# Design review: a minibinder against a bacterial HigA family protein

Target, a HigA family protein: MKMHNPPHVGEIINETLIESNLDIATCANMLNAELSFTQQLVNGQININAELAEKLSRRLGSSPNFWLNIQNNHIKNLTE

Starting binder: SEEEEEDAEFAALLKGLSVDDLREALQFYINLLINIIKKALTSKADPKDVMRRIKRTIRRIRRTFRRFVRALREELQQ

Computed backbone of the complex, before any changes:
């Protein structure tokens, strides 16, 4: 029996890149971030802050709070 | 099996979103679908890959819409 937690925000970012036919290097440029940092983010190994959420909203859409709430939803369910 | 896992994870995401976040998610995936279609019309994309991406995105739109309507009903009952 498998319990499913909400995805890390990085999974949603990665899916959006794939469906938009954008690569990780383009994402790093969008975020003004190092390639290694961006790879860790889409792999779910690090979290976003308000600054990155704003960049995500401008480049990939929606709002900064949308991206942050996806992350908070994931973090909240890790303790269950 | 892989598709079932993705669907279950997405459902878990939607369950945790507010009405406002669900509205934004719906708009987000609709725009993504439009962009996938626009790109396919202007490039020599593999039809099988394009169809797969369209079908997957439509599935996410449907799930988001159903959850949004449910969340609206719950909010109105309070």
């Amino acid at each position: 029996m498998k319990m499913h937690n909400p995805p890390h925000v990085g999974e949603i970012i990665n899916e959006t890149l794939i469906e938009s036919n954008l690569d990780i290097a383009t994402c790093a440029n969008m975020l003004n971030a190092e390639l290694s940092f961006t790879q860790q983010l889409v792999n779910g190994q690090i979290n976003i802050n308000a600054e990155l959420a704003e960049k995500l909203s401008r480049r990939l859409g929606s709002s900064p709070n949308f991206w942050l709430n996806i992350q908070n939803n994931h973090i909240k369910n890790l303790t269950e | 099996s892989e598709e079932e896992e993705e669907d279950a994870e997405f459902a878990a995401l939607l369950k945790g979103l507010s009405v406002d976040d669900l509205r934004e998610a719906l708009q987000f995936y609709i725009n993504l679908l439009i962009n996938i279609i626009k790109k396919a019309l202007t490039s020599k994309a593999d039809p099988k890959d394009v169809m797969r991406r369209i079908k997957r995105t439509i599935r996410r739109i449907r799930r988001t819409f159903r959850r949004f309507v449910r969340a609206l009903r719950e909010e109105l009952q309070q």

Structures and binding changes alike were predicted by computation, not measured in the lab.

## Round 1: L13H

Relative to the starting design, the first parent, L13H was predicted to bind far worse. In binder helix 1, L13 had rested against target P7, I12 and I70. Histidine kept I70 and a backbone hydrogen bond to target N73 but lost P7 and I12, suggesting that a polar ring suited this hydrophobic patch poorly.

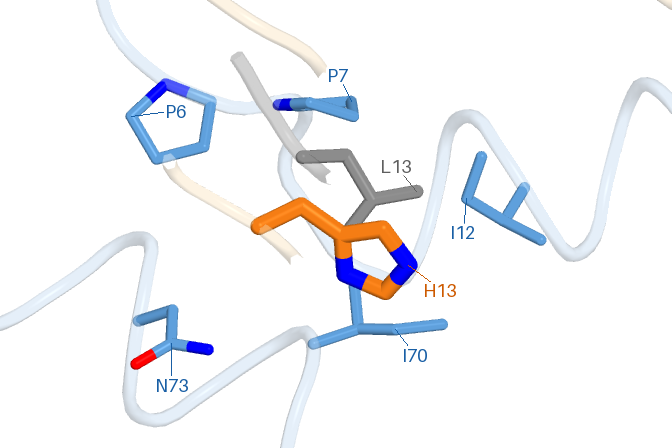
L13H near target P7, I12, I70 and N73, with the old side chain gray, the new one orange and target residues blue. Only one of the repeated predictions is pictured each time, with dashes for its possible hydrogen bonds; the text follows the consensus of the predictions, so the two can differ.

## Round 2: E9K+Y29W

When placed in the parent, E9K+Y29W left predicted binding about where it was, and the pair was not kept. In helix 1, lysine turned a like-charge approach to target E11 into a salt bridge. In helix 2, Y29 had only grazed target I12, and tryptophan found no lasting contact. Binder L13 also lost I12, possibly offsetting the bridge.

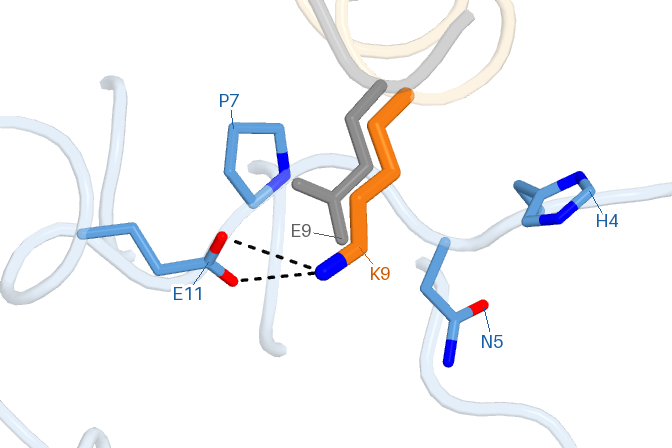
E9K near target H4, P7 and E11.

## Round 3: E9R+F28Y

The computed comparison of E9R+F28Y with the parent came out worse. R9 bridged to target E11 and bonded to the N5 backbone, but left P7. In helix 2, Y28 preserved packing against target T16 and W67 and added a hydrogen bond to T16, while binder L13 lost target I12. Burying a hydroxyl may have been costly, though neither edit was isolated.

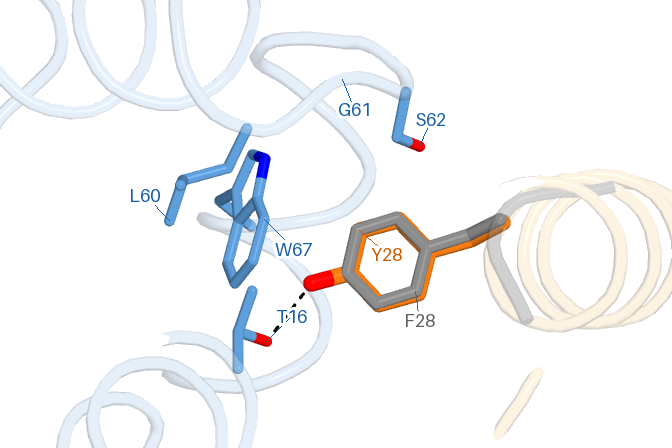
F28Y near target T16, S62 and W67.

## Round 4: A25W+R56Y

Given A25W+R56Y, predicted binding dropped. In helix 2, tryptophan extended alanine's contact with target F66 to I12 and I70, both of which binder L13 lost. In helix 3, tyrosine replaced salt bridges to target E15 and E19 with a hydrogen bond and packing at E15. Crowding, lost charge or both could have been responsible.

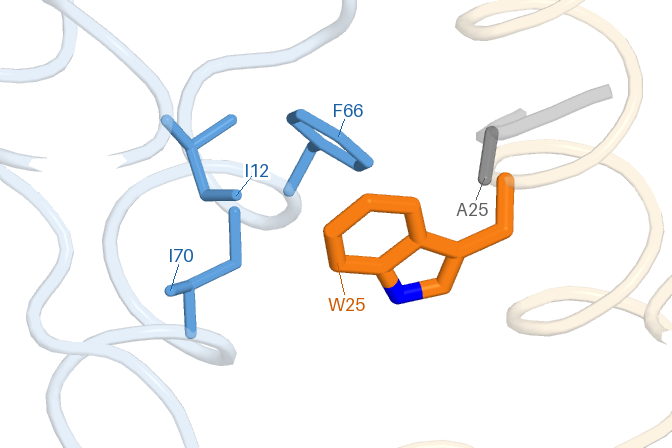
A25W near target I12, F66 and I70.

## Round 5: E9R+L13M

With E9R+L13M, predicted binding went up, and this design became the parent. Where E9 had faced a like charge, R9 formed a salt bridge with target E11, retained P7, and added H4 packing and a hydrogen bond to the N5 backbone. M13 preserved all of leucine's contacts. Charge pairing and a flexible hydrophobic neighbour plausibly worked together, but the credit could not be divided.

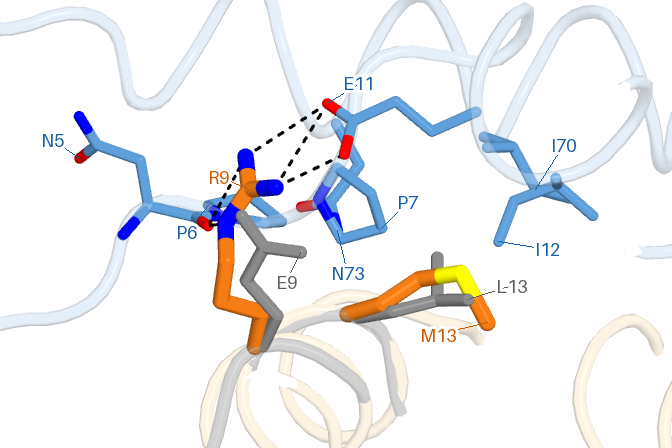
E9R+L13M near target N5, P7, E11, I12 and I70.

## Round 6: E24L+F28N

The prediction placed E24L+F28N far below the parent. In helix 2, E24 had hydrogen-bonded to target S62 and S63, which leucine's side chain could not do. N28 bonded to S62 but surrendered phenylalanine's packing against target T16 and W67. Either the polar or the aromatic loss could have driven the decline.

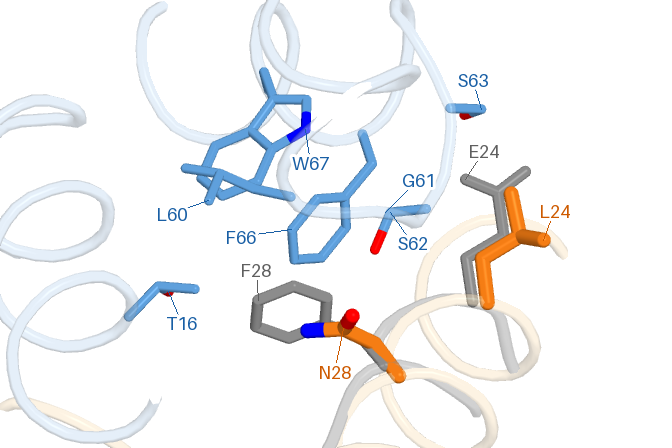
E24L+F28N near target T16, S62, S63, F66 and W67.

## Round 7: D21T

Relative to the parent, D21T was predicted to bind better, and it was carried forward. This helix 2 position kept its hydrogen bond to target N69 but stopped packing there. Binder L17 gained target N73 and binder F28 gained target S62, while binder E24 lost its bond to S62. A small neutral side chain may have let the neighbouring residues settle more favorably.

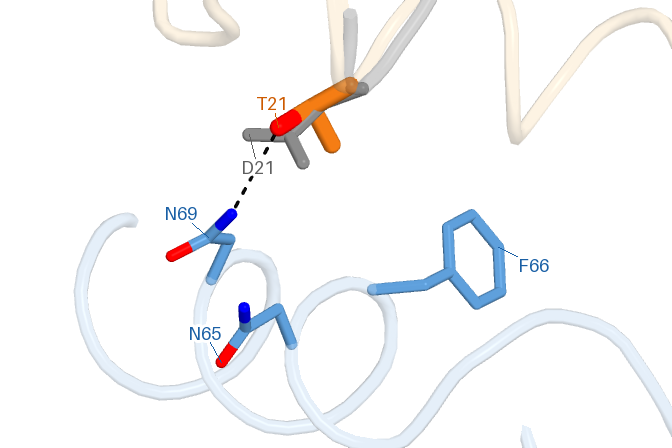
D21T near target N65, F66 and N69.

## Round 8: A25K+R53Y

Introduced into the parent, A25K+R53Y shifted predicted binding very unfavorably. A25 had lain against target F66, and R53 in helix 3 had bridged to target E19. The variant could not be positioned reliably, so its new contacts were unknown. A long charged side chain beside F66 was one plausible cause.

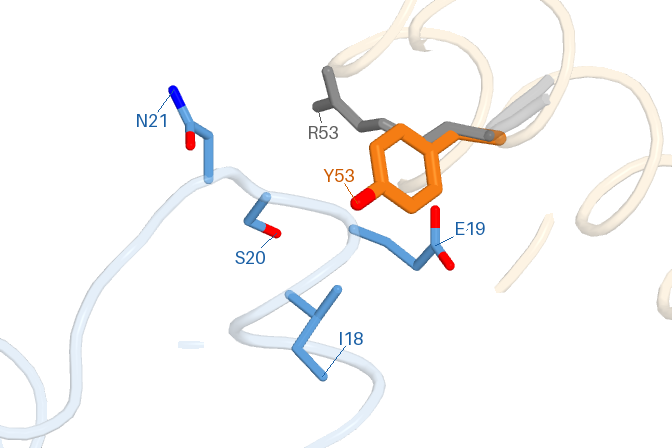
R53Y near target I18, E19 and S20, with the variant laid onto the parent's pose.

## Round 9: R52K

R52K and the parent came out roughly equivalent in the prediction, so the parent stayed. Neither side chain at this helix 3 position held a stable contact with the target, consistent with a conservative change outside the interface.

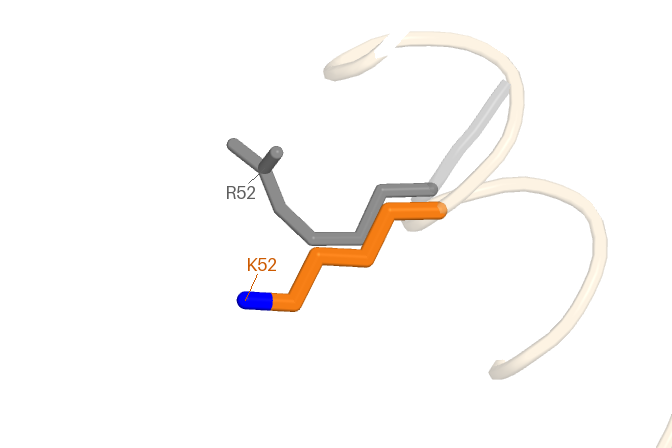
R52K, with no target residue close enough to draw.

## Round 10: R9H

Modelled binding fell with R9H. Histidine kept target P7 and the bond to the N5 backbone, but lost H4 and the P6 backbone, and met E11 with a hydrogen bond instead of a salt bridge. A shorter, mostly neutral side chain seemed a weaker partner for that carboxylate.

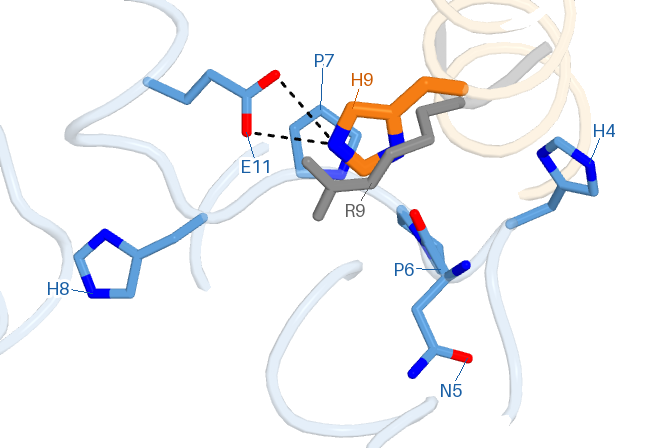
R9H near target H4, N5, P6, P7 and E11.

## Round 11: A8G+A25R

With A8G+A25R, expected binding went down sharply. In helix 1, glycine gave up most of alanine's contact with target H4. R25 still lay against target F66, but binder R9 lost target N5 and P7, and binder M13 lost its bond to target N73. Glycine may have loosened helix 1, or arginine's bulk may have displaced it.

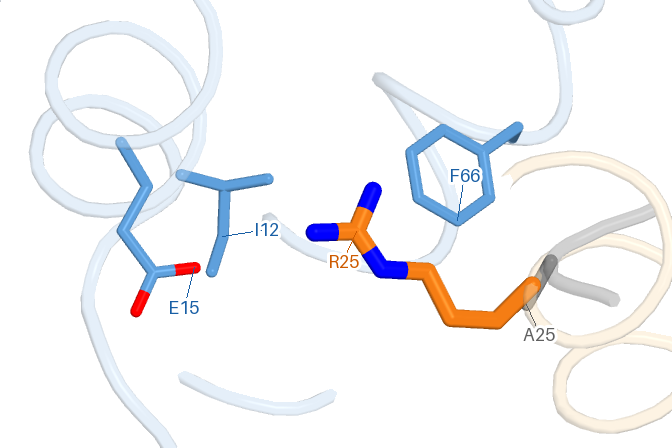
A25R near target I12, E15 and F66.

## Round 12: R53Y

The computation put R53Y alone about level with the parent, and it was not adopted. Tyrosine exchanged arginine's salt bridge and backbone bond at target E19 for packing against both I18 and E19. This tolerance pointed to A25K, alone or in combination, as the likely problem in round 8.

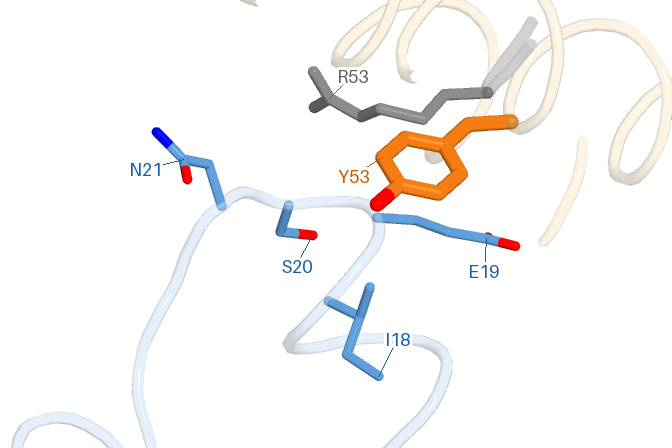
R53Y near target I18, E19, S20 and N21.

## Round 13: I36M

Compared with the parent, I36M was predicted to bind about the same, and isoleucine stayed. Both side chains in helix 2 leaned on target E19, so methionine apparently offered nothing extra.

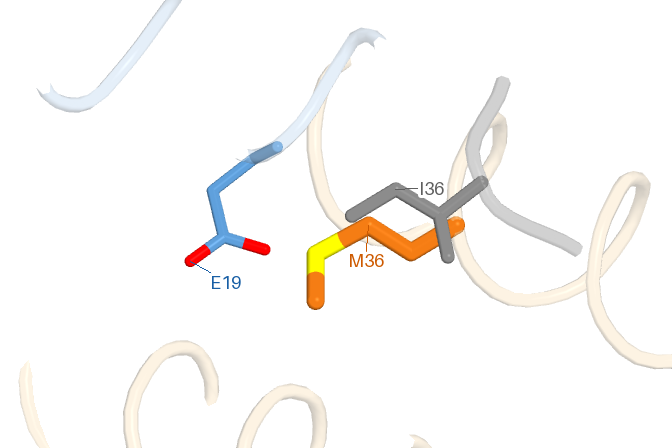
I36M near target E19.

## Round 14: E24V

Placed in the parent, E24V moved predicted binding unfavorably. Valine maintained the contact with target F66 but lost the hydrogen bond to S63, suggesting that packing alone was not enough here.

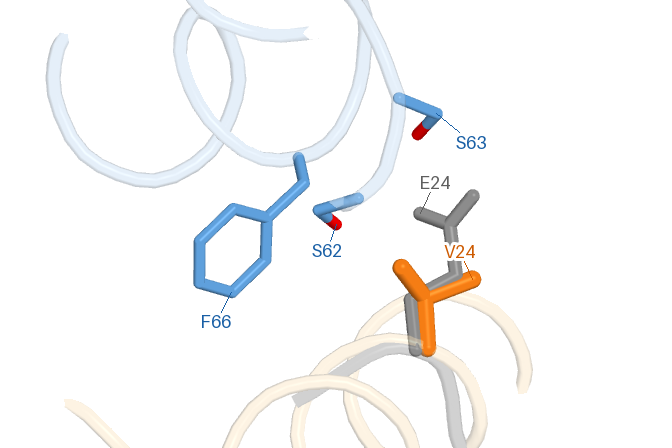
E24V near target S62, S63 and F66.

## Round 15: R9K+L33A

R9K+L33A was computed to be about equivalent to the parent, which was retained. Lysine held target P7 and the E11 salt bridge without arginine's H4 contact or backbone bonds. Position 33 in helix 2 had no persistent target contact before or after. Positive charge therefore looked like the main requirement at position 9.

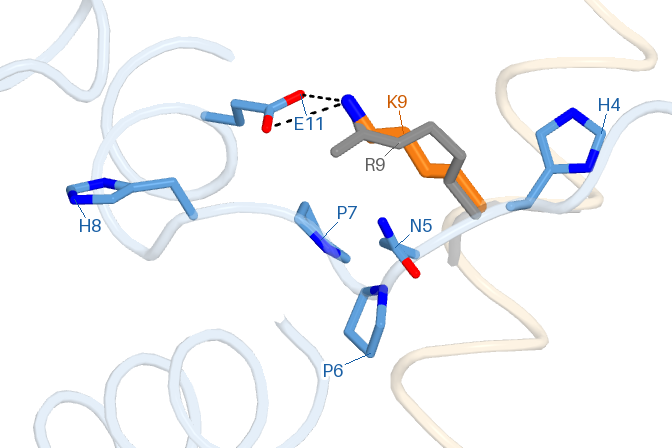
R9K near target H4, P7 and E11.

## Round 16: R9M+L32F

Given R9M+L32F, modelled binding dropped. Methionine kept only target P7, losing the E11 bridge among other contacts. In helix 2, F32 spread from target E19 onto E15 and T16. The lost charge fitted the earlier results at position 9, although a penalty from phenylalanine could not be excluded.

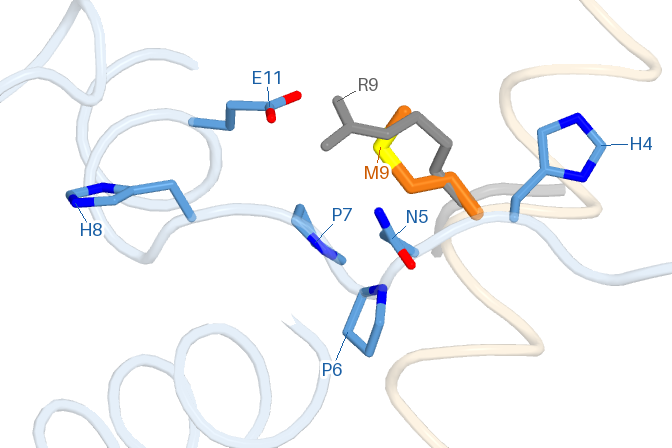
R9M near target H4, P7 and E11.

## Round 17: E24Q

With E24Q, predicted binding essentially stayed put, as did the parent. Glutamine preserved both the hydrogen bond to target S63 and the packing against F66. Set beside E24V, this suggested that hydrogen bonding mattered more than negative charge.

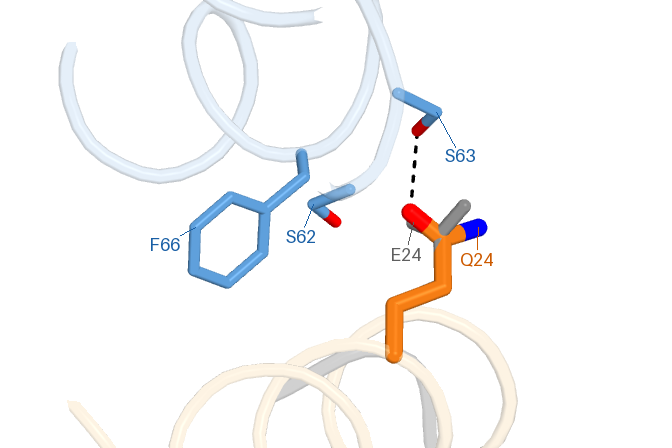
E24Q near target S62, S63 and F66.

## Round 18: R9E+G16N

The prediction ranked R9E+G16N far below the parent. Glutamate still touched target P7 but replaced the E11 salt bridge with a like-charge approach. Also in helix 1, G16 had merely brushed target N73, and asparagine only brushed P6, N73 and N77. Repulsion was a likely contributor, though replacing glycine may also have strained the backbone.

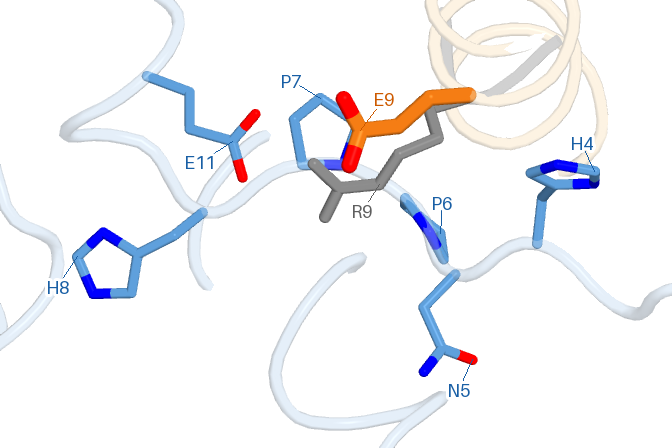
R9E near target P7 and E11.

## Round 19: L17G

Relative to the parent, L17G was predicted to bind far worse. L17, in the loop between helices 1 and 2, had rested on target N73, a contact that glycine lost. Binder A12 and E24 also lost packing against target H4 and F66, respectively, so leucine may have helped position both helices.

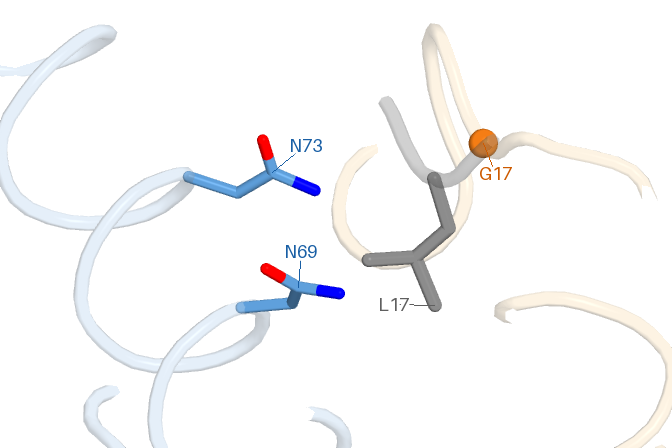
L17G near target N69 and N73.

## The final design: E9R+L13M+D21T

The best design was the parent established in round 7. It was predicted to bind far better than the start, with a confidently modelled interface.

Final binder: SEEEEEDARFAAMLKGLSVDTLREALQFYINLLINIIKKALTSKADPKDVMRRIKRTIRRIRRTFRRFVRALREELQQ

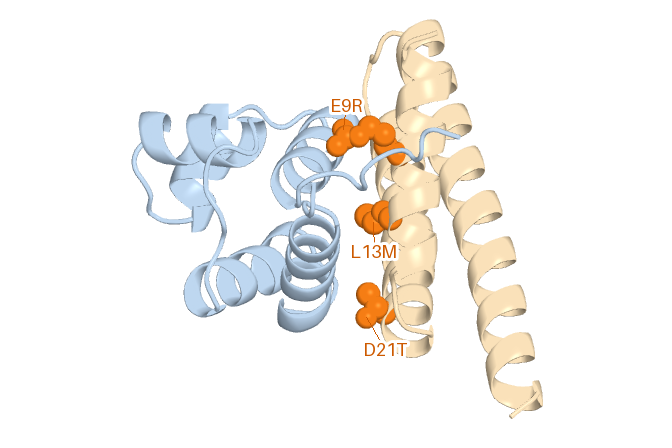
The final complex, with the target pale blue, the binder pale orange and the side chains of E9R+L13M+D21T as orange spheres.

In helix 1, the predictions favored a long positive side chain at position 9, facing target E11, and a hydrophobic one such as methionine at 13, against target P7, I12 and I70. Leucine was preferred to glycine at loop position 17.

In helix 2, they favored threonine at 21 by target N69, glutamate or glutamine at 24 to bond with target S63, alanine at 25 against target F66, and phenylalanine at 28 against target T16 and W67. The evidence for 25 and 28 came only from paired edits. In helix 3, R53, R56 and R60 complemented the acidic patch of target E15 and E19, though position 53 tolerated tyrosine.

The predictions argued against neutral or acidic residues at binder position 9, histidine at 13, purely hydrophobic residues at 24 and bulk at 25. They also showed that added contacts need not help, particularly when existing ones were lost in exchange.